The target, a response regulator transcription factor from Streptomyces: MTAPARPGGQLSDLETQVLRLSATGMTIAAIARALGSTPTAVQDARHRLMAKLGALNMTHAVHIGHGVGLLWRDCQGDRASYLRHLHRGEPTHVACRAANARHTAEQRAGLLA

The starting design, an 85-residue minibinder: SLKKKIMKILLKIYLKKAKKMSLEEMFEFAAFILSLYGSDINKEQMEDLMEVYEALKDSENPEKAKKEFLKFSKSNIKYSIKKLD

Modelled complex:
């Protein structure tokens, strides 16, 4: 799934992290501690991501992220996520690239064995 | 609008007086500003204010906590004012 069209473009890395952590039920202060950031920076990221998603509040933003944003949050750090990124022409990430590299190495070892 | 103007005036007063307020007094003043006009946005902003206050009130560094709360509450109230448009 590609990100829906919206003013201001795609979510930043911070905005994505804040959305994902909010979806687990963490408070602003807990998110700030987890990210090595401040409550103000987290709040500002929440406001920006809400605007980008067209969300009325953070509960609505998490719902959008969950319902549509399982398509939106498309990296589980696994090979399937890596392939999905390639299909969509999106950046790949350290964890999903590593998972793909492990899979490739395992396939090559199996073929040679 | 008149609501926006009133909130802006109160925010200026809050920011000017905050240096001499305790963290609890800062929370109560900020909460008062957010409570003036009952909207769904102000309700969510109030919940966020309460959560951050609770996290900071027992901080090991009270002066840092006040500084962080001031920055948070300023941004929090400014968002509320913006959404009144």

The site is mostly helical. The target's Ile28 and Pro39 form a nonpolar patch, met by Val52 from the binder's helix 3 and Phe72 from its helix 4. Polar contacts surround it: binder Asp48 forms a salt bridge with target Arg46, and binder Glu44 and Asn76 hydrogen-bond to the target's Met58 backbone and Gln43, respectively. All structures and binding effects here come from calculation rather than experiment.

## Trial 1: V52Y

Q: What does V52Y, in helix 3, do to the starting design?

A: Predicted affinity falls. Valine rests against the target's Ile28 and Pro39, whereas the tyrosine variant cannot be placed reliably. The ring may be too bulky here, and Val52 stays.

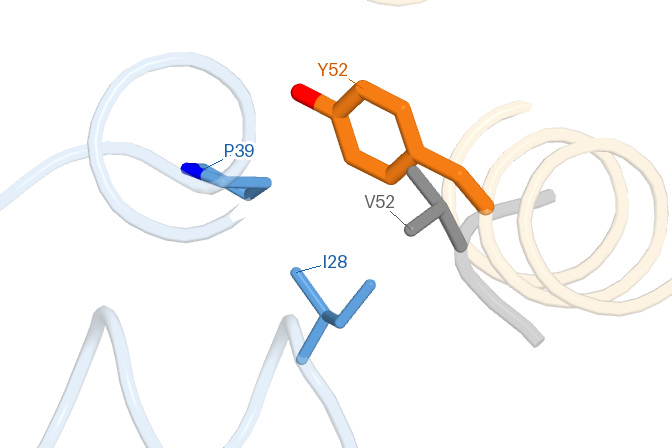
V52Y beside target Ile28 and Pro39, with the old side chain gray, the new one orange and target residues blue. Only one of the repeated predictions is pictured each time, with dashes for its possible hydrogen bonds; the text goes by what most predictions agree on, which may be fewer bonds.

## Trial 2: A55Y

Q: What about A55Y, one turn along the helix?

A: The modelled interaction gets stronger. Alanine only grazes target Ala29, while tyrosine lies against both Ala29 and Pro39, probably burying more nonpolar surface. Binder Glu51 also gains a hydrogen bond to the Ala29 backbone. A55Y is carried forward.

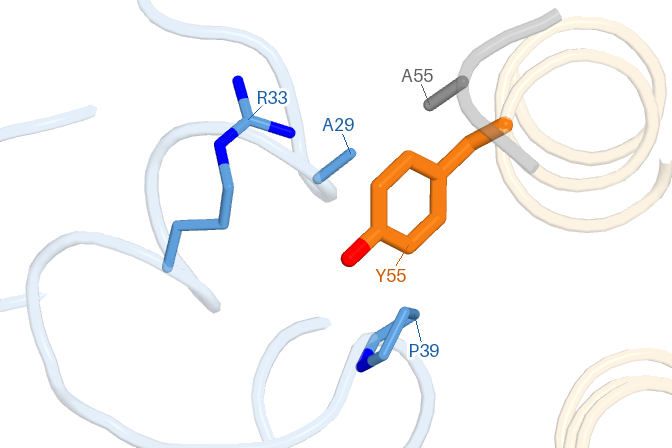
A55Y with target Ala29, Arg33 and Pro39.

## Trial 3: E51D

Q: How does E51D, a shorter acid in helix 3, compare with the best design so far?

A: It raises predicted affinity and is kept. Aspartate preserves the packing and hydrogen bond with target Thr27, and bonds to the backbone of Ile28 as well as Ala29. The shorter chain seems to seat its carboxylate better against these backbone NH groups.

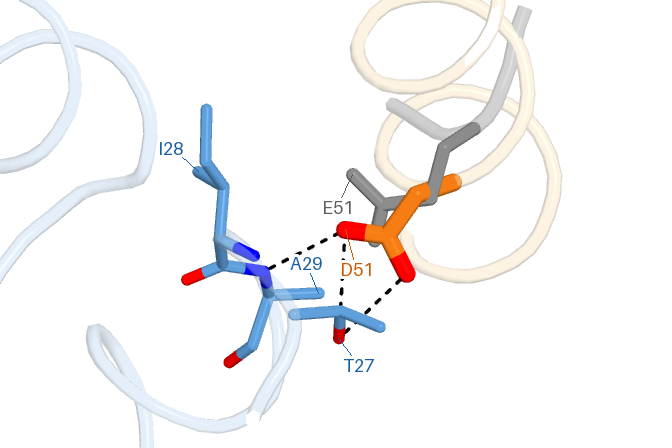
E51D with target Thr27, Ile28 and Ala29.

## Trial 4: D51E/S75R

Q: What follows from D51E/S75R, which restores glutamate and puts arginine in helix 4?

A: The modelled interaction gets much weaker, and neither replacement is kept. Beforehand, Asp51 bonds to the target's Thr27 to Ala29 stretch and Ser75 to its Asp44; afterwards, no dependable binding arrangement emerges. Undoing E51D probably contributes, but arginine's share cannot be separated.

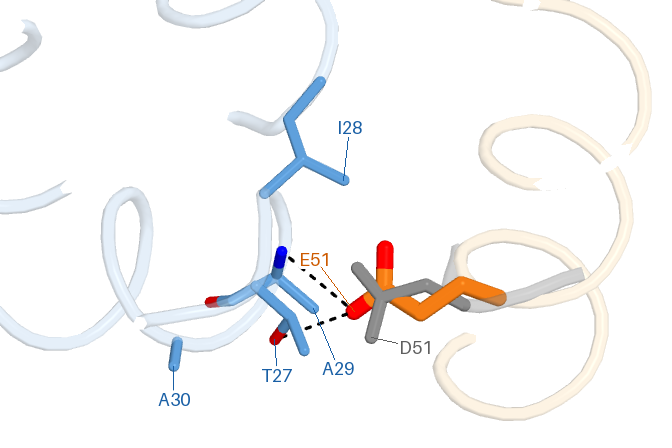
D51E with target Thr27, Ile28, Ala29 and Ala30.

## Trial 5: F72S

Q: What happens with F72S in helix 4?

A: Predicted affinity falls sharply, so Phe72 stays. Its ring nestles among the target's Ile28, Pro39 and Gln43, while its backbone hydrogen-bonds to Thr40 and Gln43. With serine the binder's placement is uncertain, plausibly because a small polar group leaves that space empty.

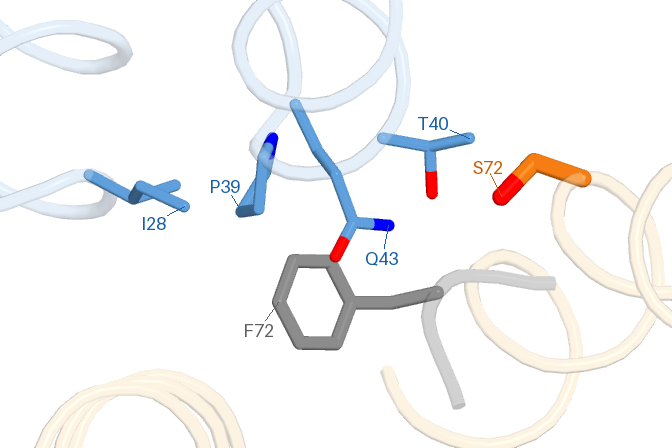
F72S laid onto the earlier design's pose, with target Ile28, Pro39, Thr40 and Gln43.

## Trial 6: Y79F

Q: Y79F removes a hydroxyl from helix 4. What is the effect?

A: Predicted affinity rises, and Y79F is retained. Either ring contacts the target's His47 and Met50, and elsewhere binder Glu44 gains a hydrogen bond to target Thr59. A less polar ring may suit the methionine, though the local contacts do not settle the cause.

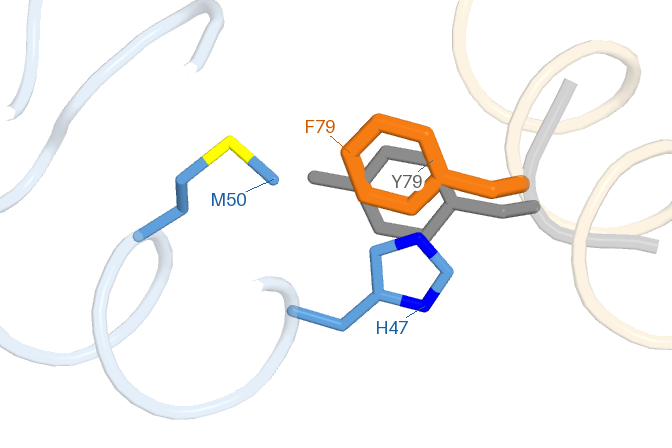
Y79F with target His47 and Met50.

## Trial 7: I41V

Q: How does the design respond to I41V in helix 3?

A: The modelled interaction is about the same. Neither side chain makes lasting contact with the target, which may explain the indifference. The best design so far keeps Ile41.

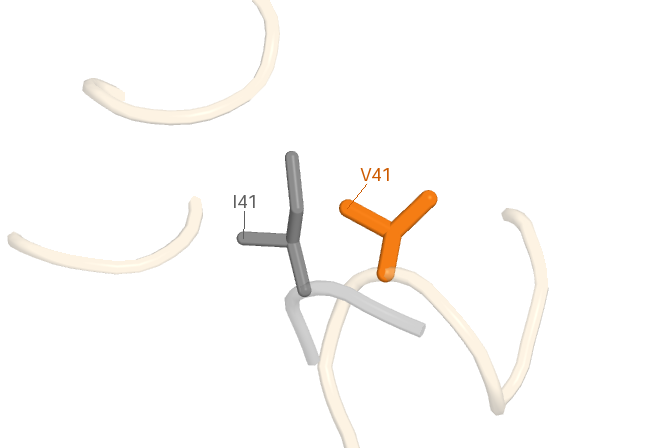
I41V, with no target residue near enough to draw.

## Trial 8: F72I

Q: What does F72I, a branched nonpolar replacement in helix 4, do?

A: It greatly weakens the modelled interaction and is dropped. Phenylalanine's fit against target Ile28, Pro39 and Gln43 gives way to a poorly defined complex. Nonpolar character alone appears insufficient; the ring's shape and reach probably matter.

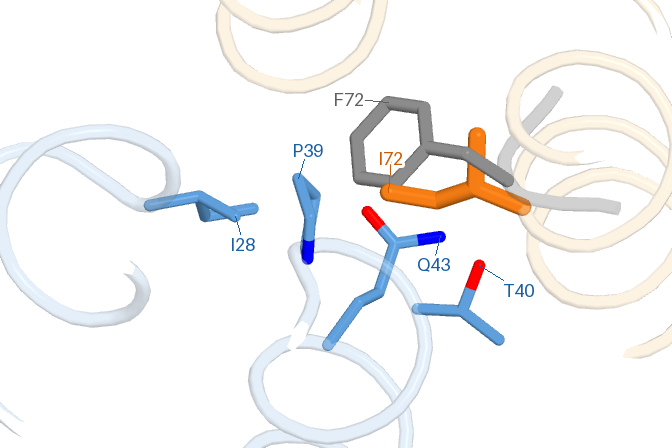
F72I with target Ile28, Pro39, Thr40 and Gln43.

## Trial 9: Q45K/N76D

Q: Q45K/N76D adds a positive charge to helix 3 and a negative one to helix 4. What results?

A: Predicted affinity falls steeply, and the pair is discarded. At this stage, neither glutamine nor lysine at binder position 45 steadily touches the target. Asp76 keeps asparagine's hydrogen bond to target Gln43 and adds one to His47, but the binder's Phe72 backbone loses its bond to Gln43. That loss may matter, although neither replacement can be blamed alone.

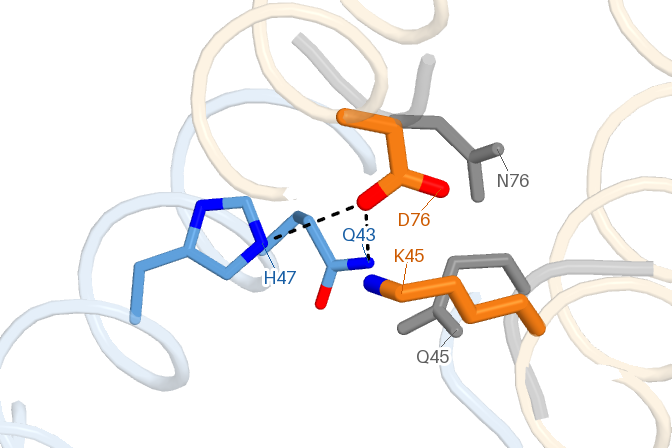
Q45K/N76D with target Gln43 and His47.

## Trial 10: F72Y

Q: How does F72Y, adding a hydroxyl to the helix 4 ring, fare?

A: The modelled interaction becomes far weaker, so phenylalanine remains. Tyrosine still meets target Ile28, Pro39 and Gln43, but both its backbone and binder Asn76 lose their hydrogen bonds to Gln43. Target Ile28 now touches binder Asp51 and no longer Val52. Accommodating the hydroxyl may shift the interface.

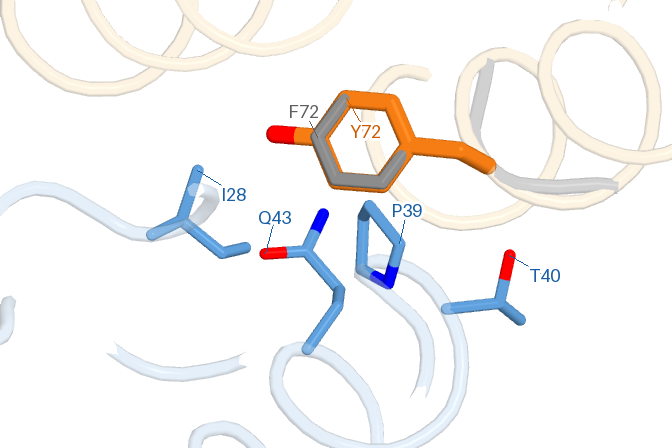
F72Y with target Ile28, Pro39, Thr40 and Gln43.

## Trial 11: E68N

Q: What comes of E68N, from acid to amide in helix 4?

A: A large fall in predicted affinity, so Glu68 stays. In the best design so far, it lies against target Thr38 and Pro39 and hydrogen-bonds to the side chain and backbone of Thr40. Shorter, uncharged asparagine may be unable to do this, and the variant has no clear docking position.

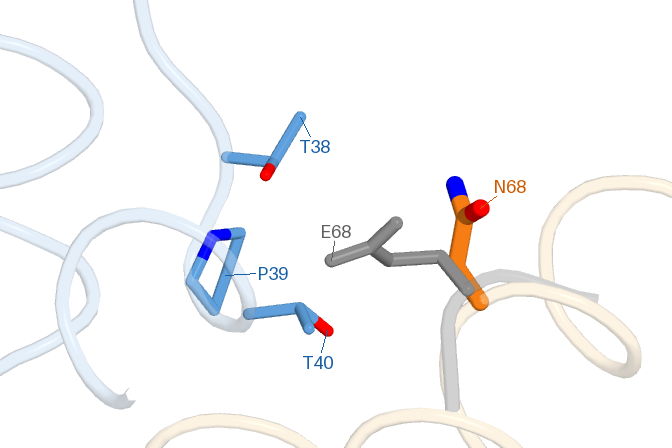
E68N with target Thr38, Pro39 and Thr40.

## Trial 12: K71E

Q: What does the charge reversal K71E do in helix 4?

A: The modelled interaction gets weaker, and Lys71 is retained. Lysine leans on target Thr40, which glutamate hardly reaches. Either the shorter hydrocarbon stretch or the changed charge could be responsible.

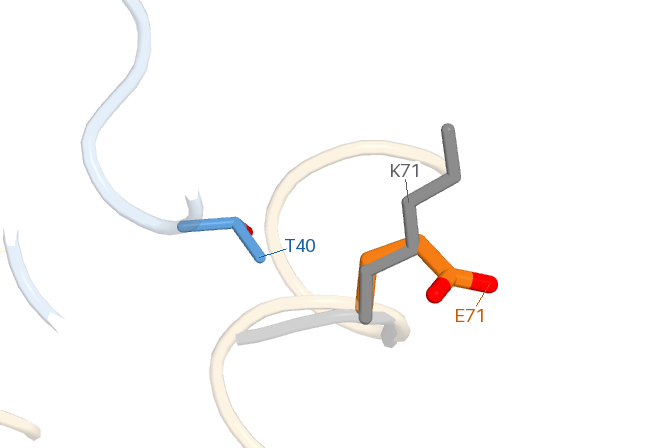
K71E with target Thr40.

## Trial 13: F72Q

Q: What about F72Q, a flexible amide in helix 4?

A: Predicted affinity falls a long way, and the replacement is set aside. The model finds no convincing fit, presumably because glutamine cannot offer target Ile28 and Pro39 the broad nonpolar face that phenylalanine does.

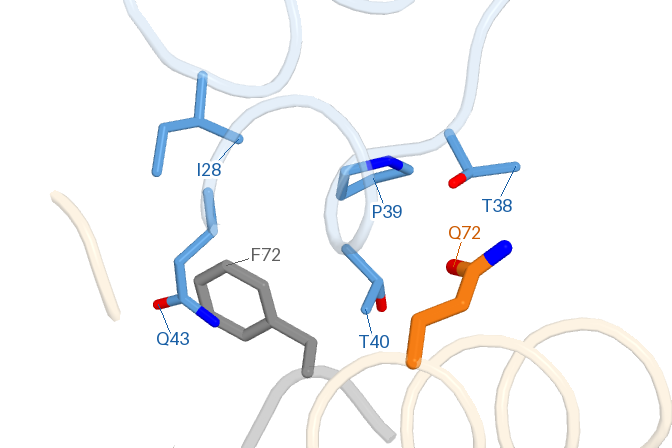
F72Q laid onto the earlier design's pose, with target Ile28, Thr38, Pro39, Thr40 and Gln43.

## Trial 14: I41V/L56Y

Q: How does I41V/L56Y, both in helix 3, turn out?

A: The modelled interaction gets stronger, and both are carried forward. Binder position 41 still has no stable contact, but Tyr56, unlike leucine, settles against target Pro39. Binder Asp51 gains packing with target Ala29, while binder Glu68 loses its packing with Thr38 and Pro39 and its bond to the Thr40 backbone. Since I41V alone changes little, L56Y is the likely source of the gain.

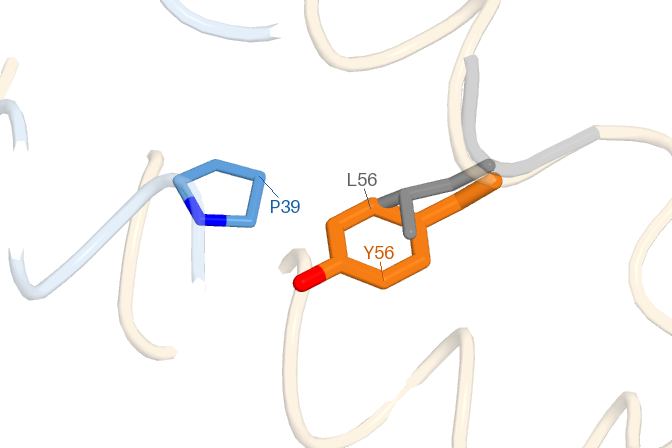
L56Y with target Pro39.

## Trial 15: Y55S

Q: Y55S keeps a hydroxyl in helix 3 without the ring. What happens?

A: Predicted affinity falls substantially, so Tyr55 stays. Tyrosine spans target Ala29, Arg33 and Pro39; serine merely brushes the first two. Nearby packing rearranges, with binder Val52 losing target Ile28. New hydrogen bonds from binder Ser75 to target Gln43 and Asp44 apparently cannot compensate.

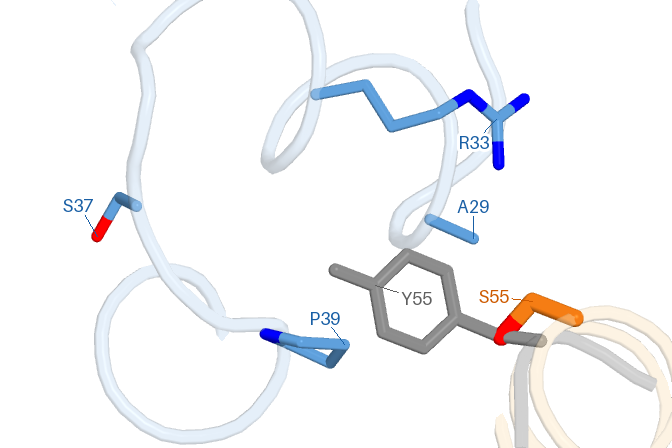
Y55S with target Ala29, Arg33, Ser37 and Pro39.

## Trial 16: F79S

Q: What is the effect of F79S in helix 4?

A: The modelled interaction is much weaker, and Phe79 is kept. Its ring covers target His47 and Met50, whereas serine only skims His47. Binder Glu44 also loses its contacts with target Asn57 and Met58, suggesting that the ring steadies this end of the interface.

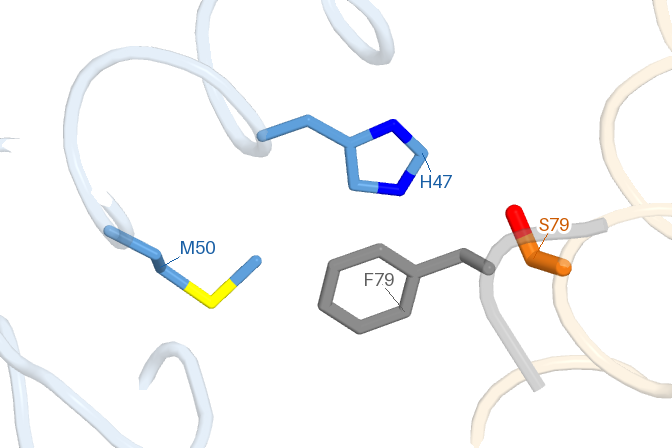
F79S with target His47 and Met50.

## The resulting design

The overall best carries I41V/E51D/A55Y/L56Y/Y79F, with a confidently modelled interface and far higher predicted affinity than the start.

Its sequence: SLKKKIMKILLKIYLKKAKKMSLEEMFEFAAFILSLYGSDVNKEQMEDLMDVYEYYKDSENPEKAKKEFLKFSKSNIKFSIKKLD

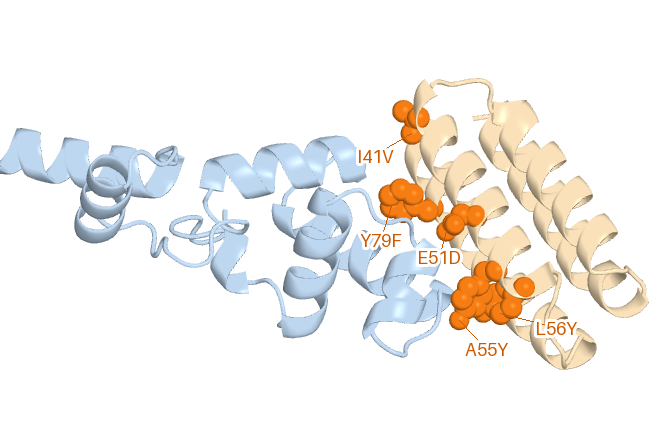
The whole final complex, with the target pale blue, the binder pale orange and side chains that differ from the start as orange spheres.

## What this target wants

The predictions favor nonpolar cover over the target's Ile28, Ala29 and Pro39. On the binder, that means phenylalanine at 72, compact valine at 52 and tyrosines at 55 and 56. Another phenylalanine, at 79, suits target His47 and Met50.

Around these, they favor a short acid at binder position 51 for target Thr27 and the adjoining backbone, along with lysine at 71 and asparagine at 76. The binder's Glu44, Asp48 and Lys83 add polar contacts in the final model, though no trial varies them.

The predictions argue against serine, isoleucine, glutamine or even tyrosine at 72, small side chains at 55 or 79, tyrosine at 52 and glutamate at 71. E68N also fares badly where tested, before Tyr56 is present, as do the pairs D51E/S75R and Q45K/N76D.